# Reshaping a nanobody against a GFA family protein

A leucine on one strand of the target, within reach of both CDR1 and CDR2 of the starting nanobody, was the landmark of this site. The target was a GFA family protein from Burkholderiaceae, and the binder was a 126-residue nanobody (VHH). All structures were computed, and every statement about binding came from a predicted rating of the interface, never from a measurement.

Target sequence: MDNTVYRGSCLCGGVKLSLAAGPLAVALCHCQHCQKQSGSAFSAAMIVPAAAVEIDGTLSEFIDTSDSGQAVSRRFCGVCGSPVQTASAATDAQGITVIKAGLMDLPSMPAPQMQIYCDRAVSWMPDLPGTARFDRMPPAAESPSKE

Starting nanobody: QVQLVESGGGLVQAGGSLRLSCAVSGRTSDIAQVGWFRQAPGKEREFVATIFWILGFALYADSVKGRFTISRDTAKNMVFLQMNSLKIEDTALYYCAVALPGLGGPFNREDSYDYWGQGTQVTVSS

Predicted complex (target, then binder):
């Protein structure tokens, strides 16, 4: 592990985050829960080792049920509403967590490798070369570790 | 630093099977992906398959879907490529490659991978 630290913050600056490691995977999620939570056509999600994440500030929480039927903790800044982190029992068991990529300071916003829940994607969204698209979760994954 | 050693290549008849192995050593605690690429004589190296190390998701080139299966053993730091229903056009030098965590990037491009093995030859005869 080199000394690289990736930094980000919520819109108001009250929640700050530091990553001691880059993402293990980057996905766009098109499910309606992510669309509503983000206020966008999709959510950009970074899968990171939980031990690499340091969050400073206070997060509010909404316990949601994903399209796959799993309980999902959706954490956000209670002052400005910025979505910050998503966690579940499955991600906890794997030692990973999900960080919303929109919080990252440039140039450290990562590029996606995959898009999930594409059966919910808006029809006007152009293709992104170099990403694998799945109608729902990817097959053979054993868990819905992607948000 | 990450070191990669491929094995399992050889000569096989069309329609046959081979299993390639990639031993990953060195600093392996932070691997994001391990992939297989191949290069036939006179051609550019092309993507074959990749697996997300921790997550276990696998992605394949269209030309090998349904015939090849990538898998990994995280306890032994090994990646495998099971190649079934081999065709003459599968003849190539097969490389294992590791992507470290970083700013992401396309899963099927060479420049998304940071470390490479020396390759193992697969020759498919009629």

Residues were numbered sequentially along each chain, not by an antibody scheme. In the starting model, binder A32 and I54 lay against that leucine, L24. From CDR2, F52 and F57 met target M114, and L59 reached target A132 and F134. From CDR3, P101 rested on target G22, L103 on target Y6 and S108, and F107 on target T131 and A132. At each step, a script mutated the running best, initially the starting design, and the variant was compared with it.

## 1. F57I/G104D

This pair, in CDR2 and CDR3, was predicted to bind about as tightly as the start and was not kept. I57 preserved the phenylalanine's contacts with target M114 and P138 and added F134, suggesting that this nonpolar patch could accept a branched side chain as well as a ring. G104 had grazed target P110, A111 and Q113, whereas the aspartate found no lasting partner. Binder L103 lost its backbone hydrogen bond with target A111, while binder G102 gained one with target P23 and binder P101 reached target L24. Gains and losses may have cancelled.

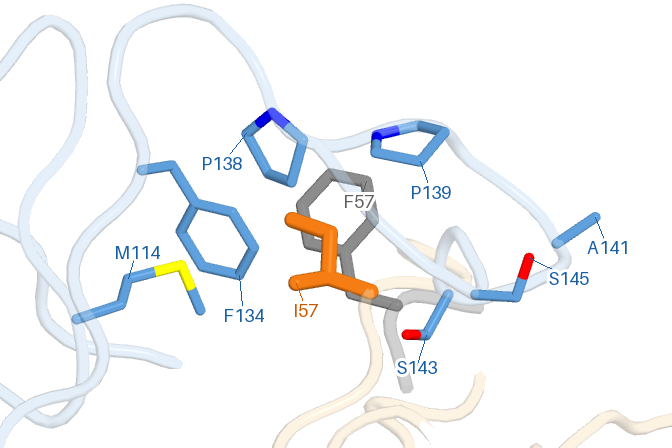
F57I beside target M114, F134 and P138, with the old side chain in gray, the new one in orange and target residues in blue. In every panel, a dashed line is a polar contact in that particular model; a bond that most other predictions lack is treated as absent in the text.

## 2. L103G

Removing this CDR3 side chain left predicted binding essentially unchanged, and the start remained the running best. L103 had lain against target Y6 and S108 and made a backbone hydrogen bond with target A111. Glycine held none of these. The contacts did not explain why the loss cost so little, a reminder that a visible contact need not be an essential one.

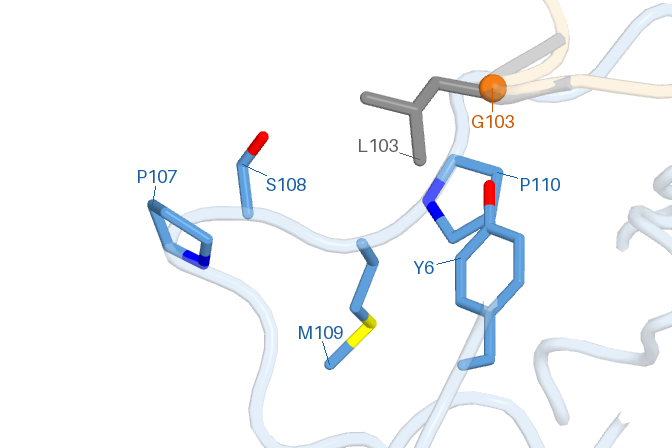
L103G with target Y6, S108 and P110.

## 3. P106V

With P106V in CDR3, the nanobody was predicted to bind neither more tightly nor more weakly, so the mutation was dropped. The proline had only brushed target G130, and valine made no consistent contact, although binder L103 now reached target P23. The backbone restraint of a proline was apparently dispensable here.

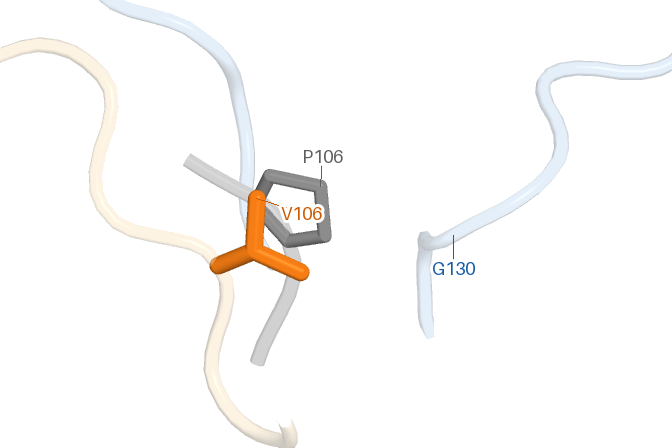
P106V near target G130.

## 4. D30P/F52L

These mutations, in CDR1 and CDR2, made no appreciable difference to predicted binding and were set aside. D30 had been clear of the target, and P30 just reached target L24. The F52 ring had sat against target A25, Q113 and M114, while the smaller leucine only skimmed A25 and M114. Binder L55 also lost target I47. In this pairing, at least, a looser hydrophobic fit at position 52 was tolerated.

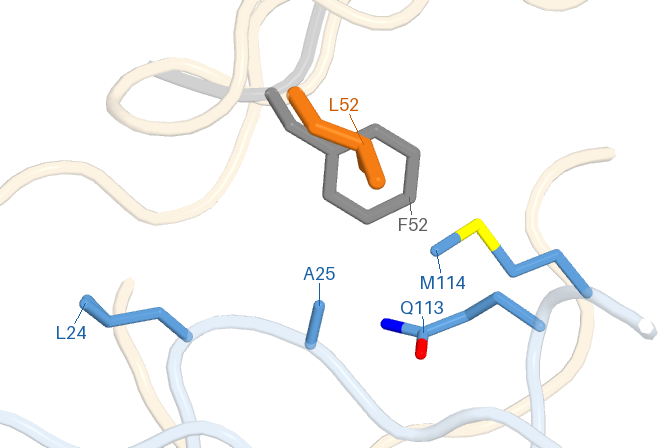
F52L with target L24, A25, Q113 and M114.

## 5. A32F/Q33G

The design carrying these adjacent CDR1 mutations was predicted to bind far more weakly and was discarded. A32 had fitted against target L24, and Q33 had lightly touched target Q113. Afterwards the nanobody could not be placed reliably, so there were no new contacts to read. A phenyl ring may have been too large for the space beside L24, or glycine may have loosened the base of the loop. The two effects could not be separated.

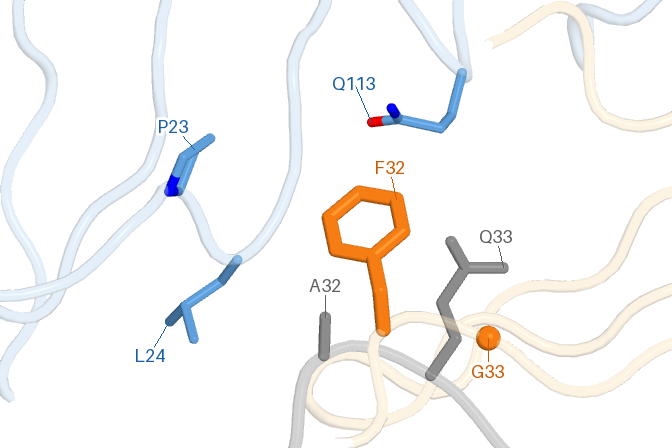
A32F and Q33G near target P23, L24 and Q113.

## 6. I31L/P101R

Predicted binding held level with I31L in CDR1 and P101R in CDR3, and neither was adopted at this step. Position 31 lost its faint contact with target L24. Position 101 moved from target G22 to L24, plausibly because the hydrocarbon stem of arginine can lie along a leucine. Binder L55 also reached L24, and the backbone of binder G105 formed a hydrogen bond to target Q113, without any clear net benefit.

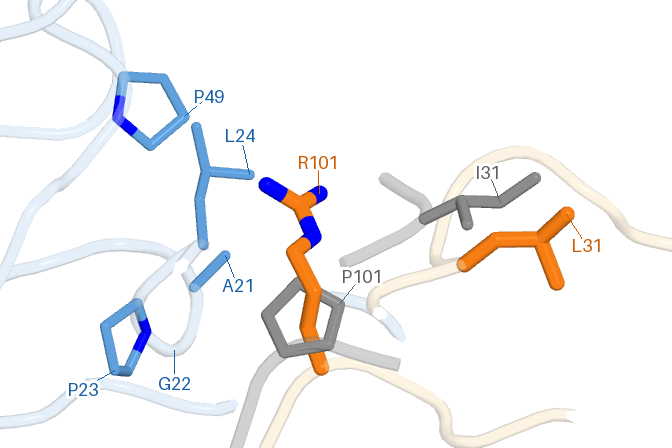
P101R and I31L around target G22, P23 and L24.

## 7. P101A/G105S

This CDR3 variant was predicted to bind much like the start, which stayed in place. A101 rested on target G22 as the proline had, so a methyl group seemed sufficient for that contact. S105 remained at the fringe, grazing target A111 and Q113 but no longer P112. Binder L103 picked up a contact with target L106.

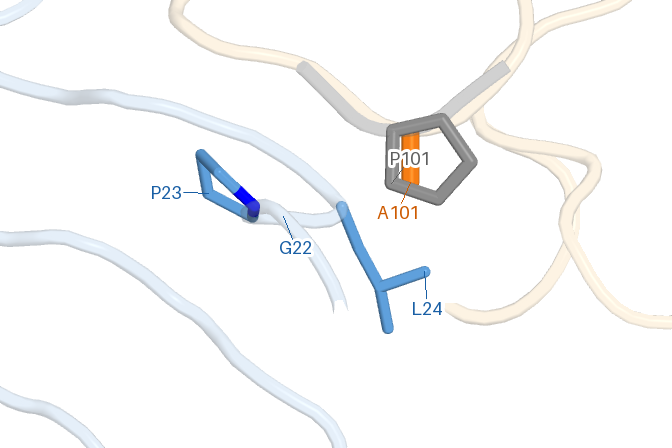
P101A beside target G22, P23 and L24.

## 8. F57Y/P101A

No real shift in predicted binding followed F57Y in CDR2 together with P101A in CDR3, and the pair was not retained. Y57 kept target M114 and P138 and extended to P139, while A101 again met target G22. The backbones of binder G102 and L103 gained hydrogen bonds to target Y6. With isoleucine and tyrosine both tolerated, position 57 appeared to accept large side chains of differing shape.

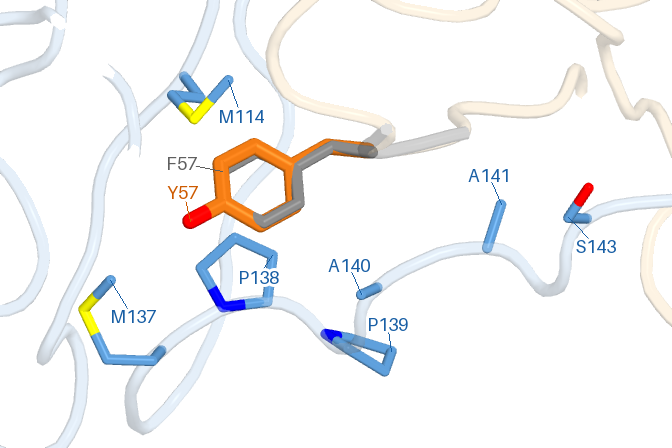
F57Y with target M114, P138 and P139.

## 9. F52M/F107A

Replacing these phenylalanines in CDR2 and CDR3 gave a design predicted to bind much more weakly, and it was rejected. F52 had covered target A25, Q113 and M114, and F107 had covered target T131 and A132. The variant had no trustworthy binding arrangement. Since leucine had been tolerated at 52, suspicion fell on the cut to alanine at 107, or on the loss of both rings together, but neither mutation was tested alone.

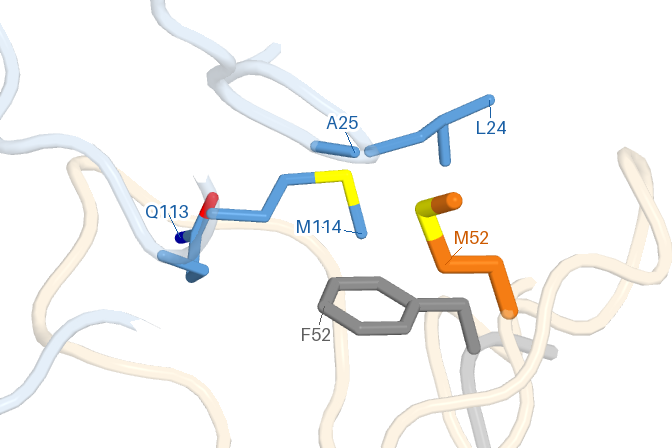
F52M near target L24, A25, Q113 and M114.

## 10. Q33L

The single CDR1 mutation Q33L was predicted to bind more tightly and became the running best. The glutamine had made only glancing contact with target Q113, and the leucine made no persistent contact at all, so direct contacts did not account for the gain. One possibility was that a nonpolar side chain supported the neighboring binder loops better. Another was that it removed a polar group with no good partner.

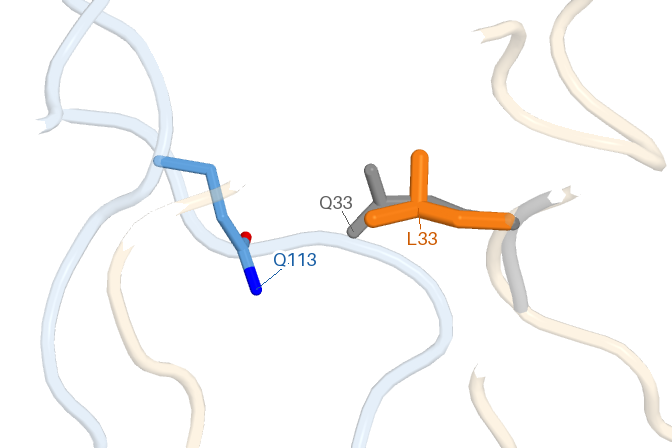
Q33L near target Q113.

## 11. I31L/F107V

Added to Q33L, these CDR1 and CDR3 mutations yielded a nanobody predicted to bind more tightly still, and both were carried forward. L31 brushed target L24 just as the isoleucine had. In the running best, F107 had spread over target Q113, G130, T131 and A132. Valine kept Q113 and formed a backbone-to-backbone hydrogen bond with G130, while binder P106 settled against G130 too. Target F134 passed from binder L59 to F57, and binder L55 left target I47.

A compact side chain may have let the two backbones approach each other. That reading, along with the level result for I31L in step 6, pointed toward V107, although no variant isolated it.

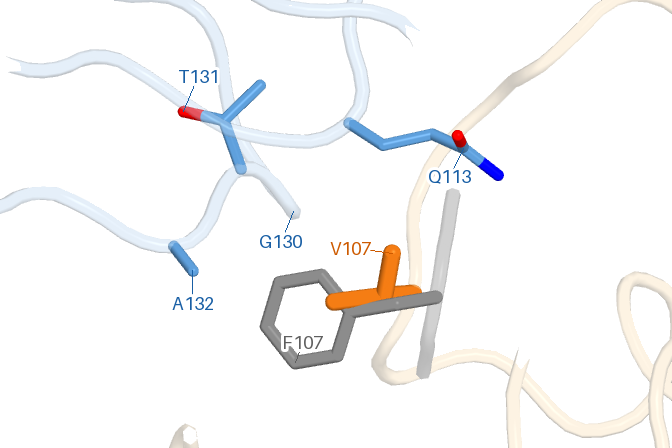
F107V with target Q113, G130, T131 and A132.

## 12. P101L/V107Y

These CDR3 mutations produced a design predicted to bind more weakly than the running best, which was retained. L101 traded target G22 for L24. Y107 covered target Q113, G130, T131 and A132 but lacked the backbone bond with G130.

The nanobody shifted on the target. Binder A32 left L24, binder I54 lost the backbone hydrogen bond it had been making to target Q94, and target F134 returned from binder F57 to L59. Binder L55 regained target I47 and G102 bonded to target Y6, but the added bulk seemed to have disturbed more than it supplied.

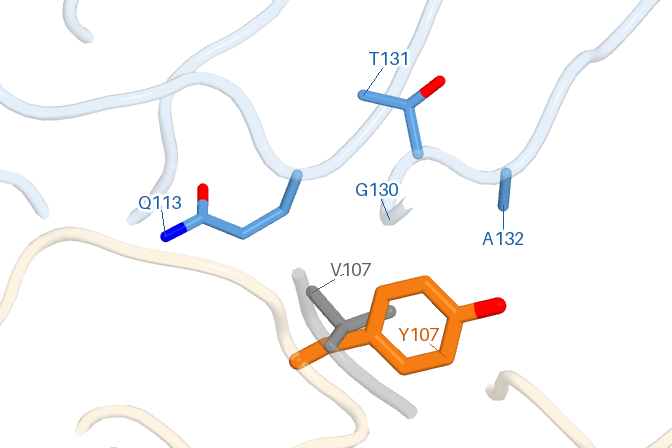
V107Y with target Q113, G130, T131 and A132.

## 13. V107Y/N108S

Weaker binding was also predicted for V107Y paired with its CDR3 neighbor N108S, and the running best stood. Y107 lay on target T131 and A132, giving up both Q113 and the backbone bond with G130. S108 lost the asparagine's slight contact with G130. Binder L55 again returned to target I47, and L59 replaced F57 at target F134. Both tyrosine variants thus restored features seen with phenylalanine, supporting the inference that a ring at 107 kept CDR3 from its backbone bond with G130.

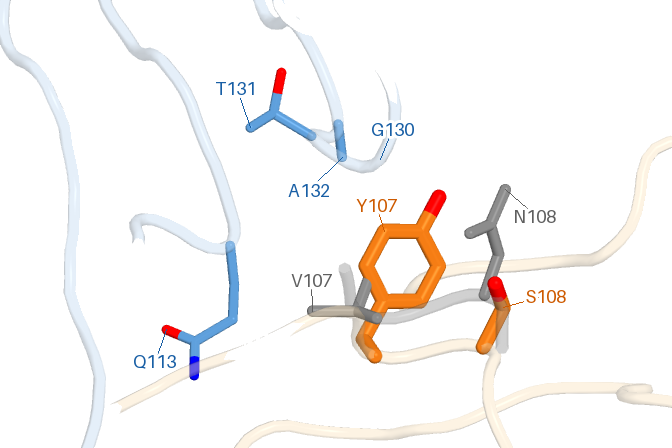
V107Y and N108S near target Q113, G130, T131 and A132.

## 14. D30L/P101A

With D30L in CDR1 and P101A in CDR3, the nanobody was predicted to bind more tightly, and it took over as the running best. The aspartate had skimmed target L24, and leucine lightly touched both A21 and L24, putting hydrocarbon instead of charge beside a nonpolar surface. A101 kept target G22 and added L24, and binder G102 gained a backbone-to-backbone hydrogen bond with target P23. Because P101A had brought no gain in steps 7 and 8, the benefit could have come from L30, from the pairing, or from the mutations adopted since.

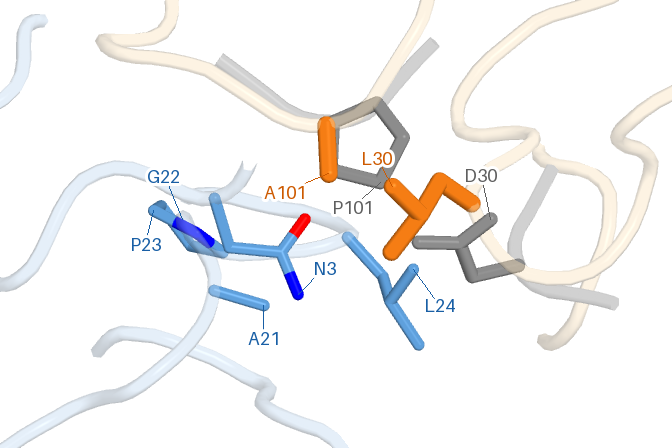
P101A and D30L around target A21, G22, P23 and L24.

## 15. R27M/I54P

A large fall in predicted binding accompanied R27M in CDR1 and I54P in CDR2, so both were abandoned. Neither residue at position 27 engaged the target consistently. I54, however, had lain against target L24 while its backbone hydrogen-bonded to target Q94. Proline lost both interactions and only grazed target Q94 and I96, and the nanobody docked differently. Proline has no backbone NH and restricts loop shape, which made it the likelier cause, though R27M was not excluded.

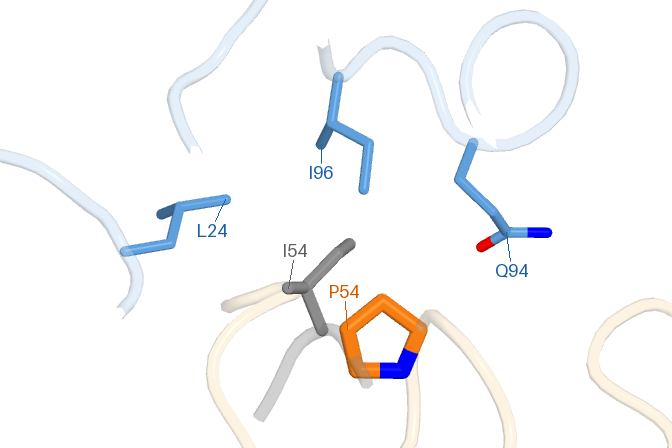
I54P with target L24, Q94 and I96.

## 16. L59V

Shortening this CDR2 side chain gave a design predicted to bind about as well as the running best, and it was not kept. Both leucine and valine rested on target A132, so the extra carbon apparently contributed little.

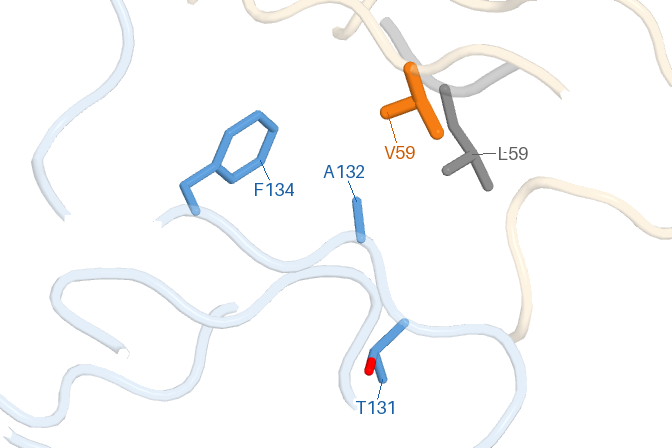
L59V near target T131, A132 and F134.

## The best design and what the target favored

The design from step 14 was the best overall. It carried D30L/I31L/Q33L/P101A/F107V and was predicted to bind far more tightly than the start, with a confidently modelled interface.

Final nanobody: QVQLVESGGGLVQAGGSLRLSCAVSGRTSLLALVGWFRQAPGKEREFVATIFWILGFALYADSVKGRFTISRDTAKNMVFLQMNSLKIEDTALYYCAVALAGLGGPVNREDSYDYWGQGTQVTVSS

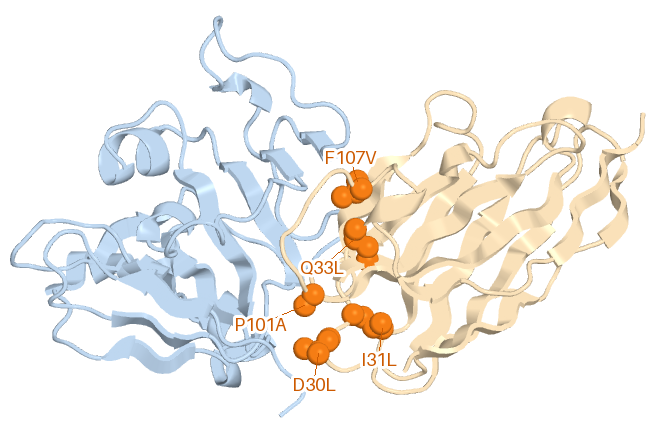
The whole final complex, with the target in pale blue, the binder in pale orange and side chains that differ from the start as orange spheres.

The predictions favored nonpolar side chains around target L24: small ones at binder 32 and 101, and isoleucine at 54, whose backbone also bonded to target Q94. Nearby in CDR1, they favored leucine at 33 and, in combination with other mutations, at 30 and 31. Target M114 was covered by binder F52, L55 and F57, with some freedom of shape at 52 and 57, while leucine or valine at 59 served for target A132.

CDR3 was held largely through backbone hydrogen bonds, from binder G102 to target P23, from L103 and G105 to target A111, and from V107 to target G130. Position 107 fared best with a compact, branched valine. The predictions argued against tyrosine there, against proline at 54, and against the pairs A32F/Q33G and F52M/F107A, with the caution that each of these mutations was only ever tried alongside another.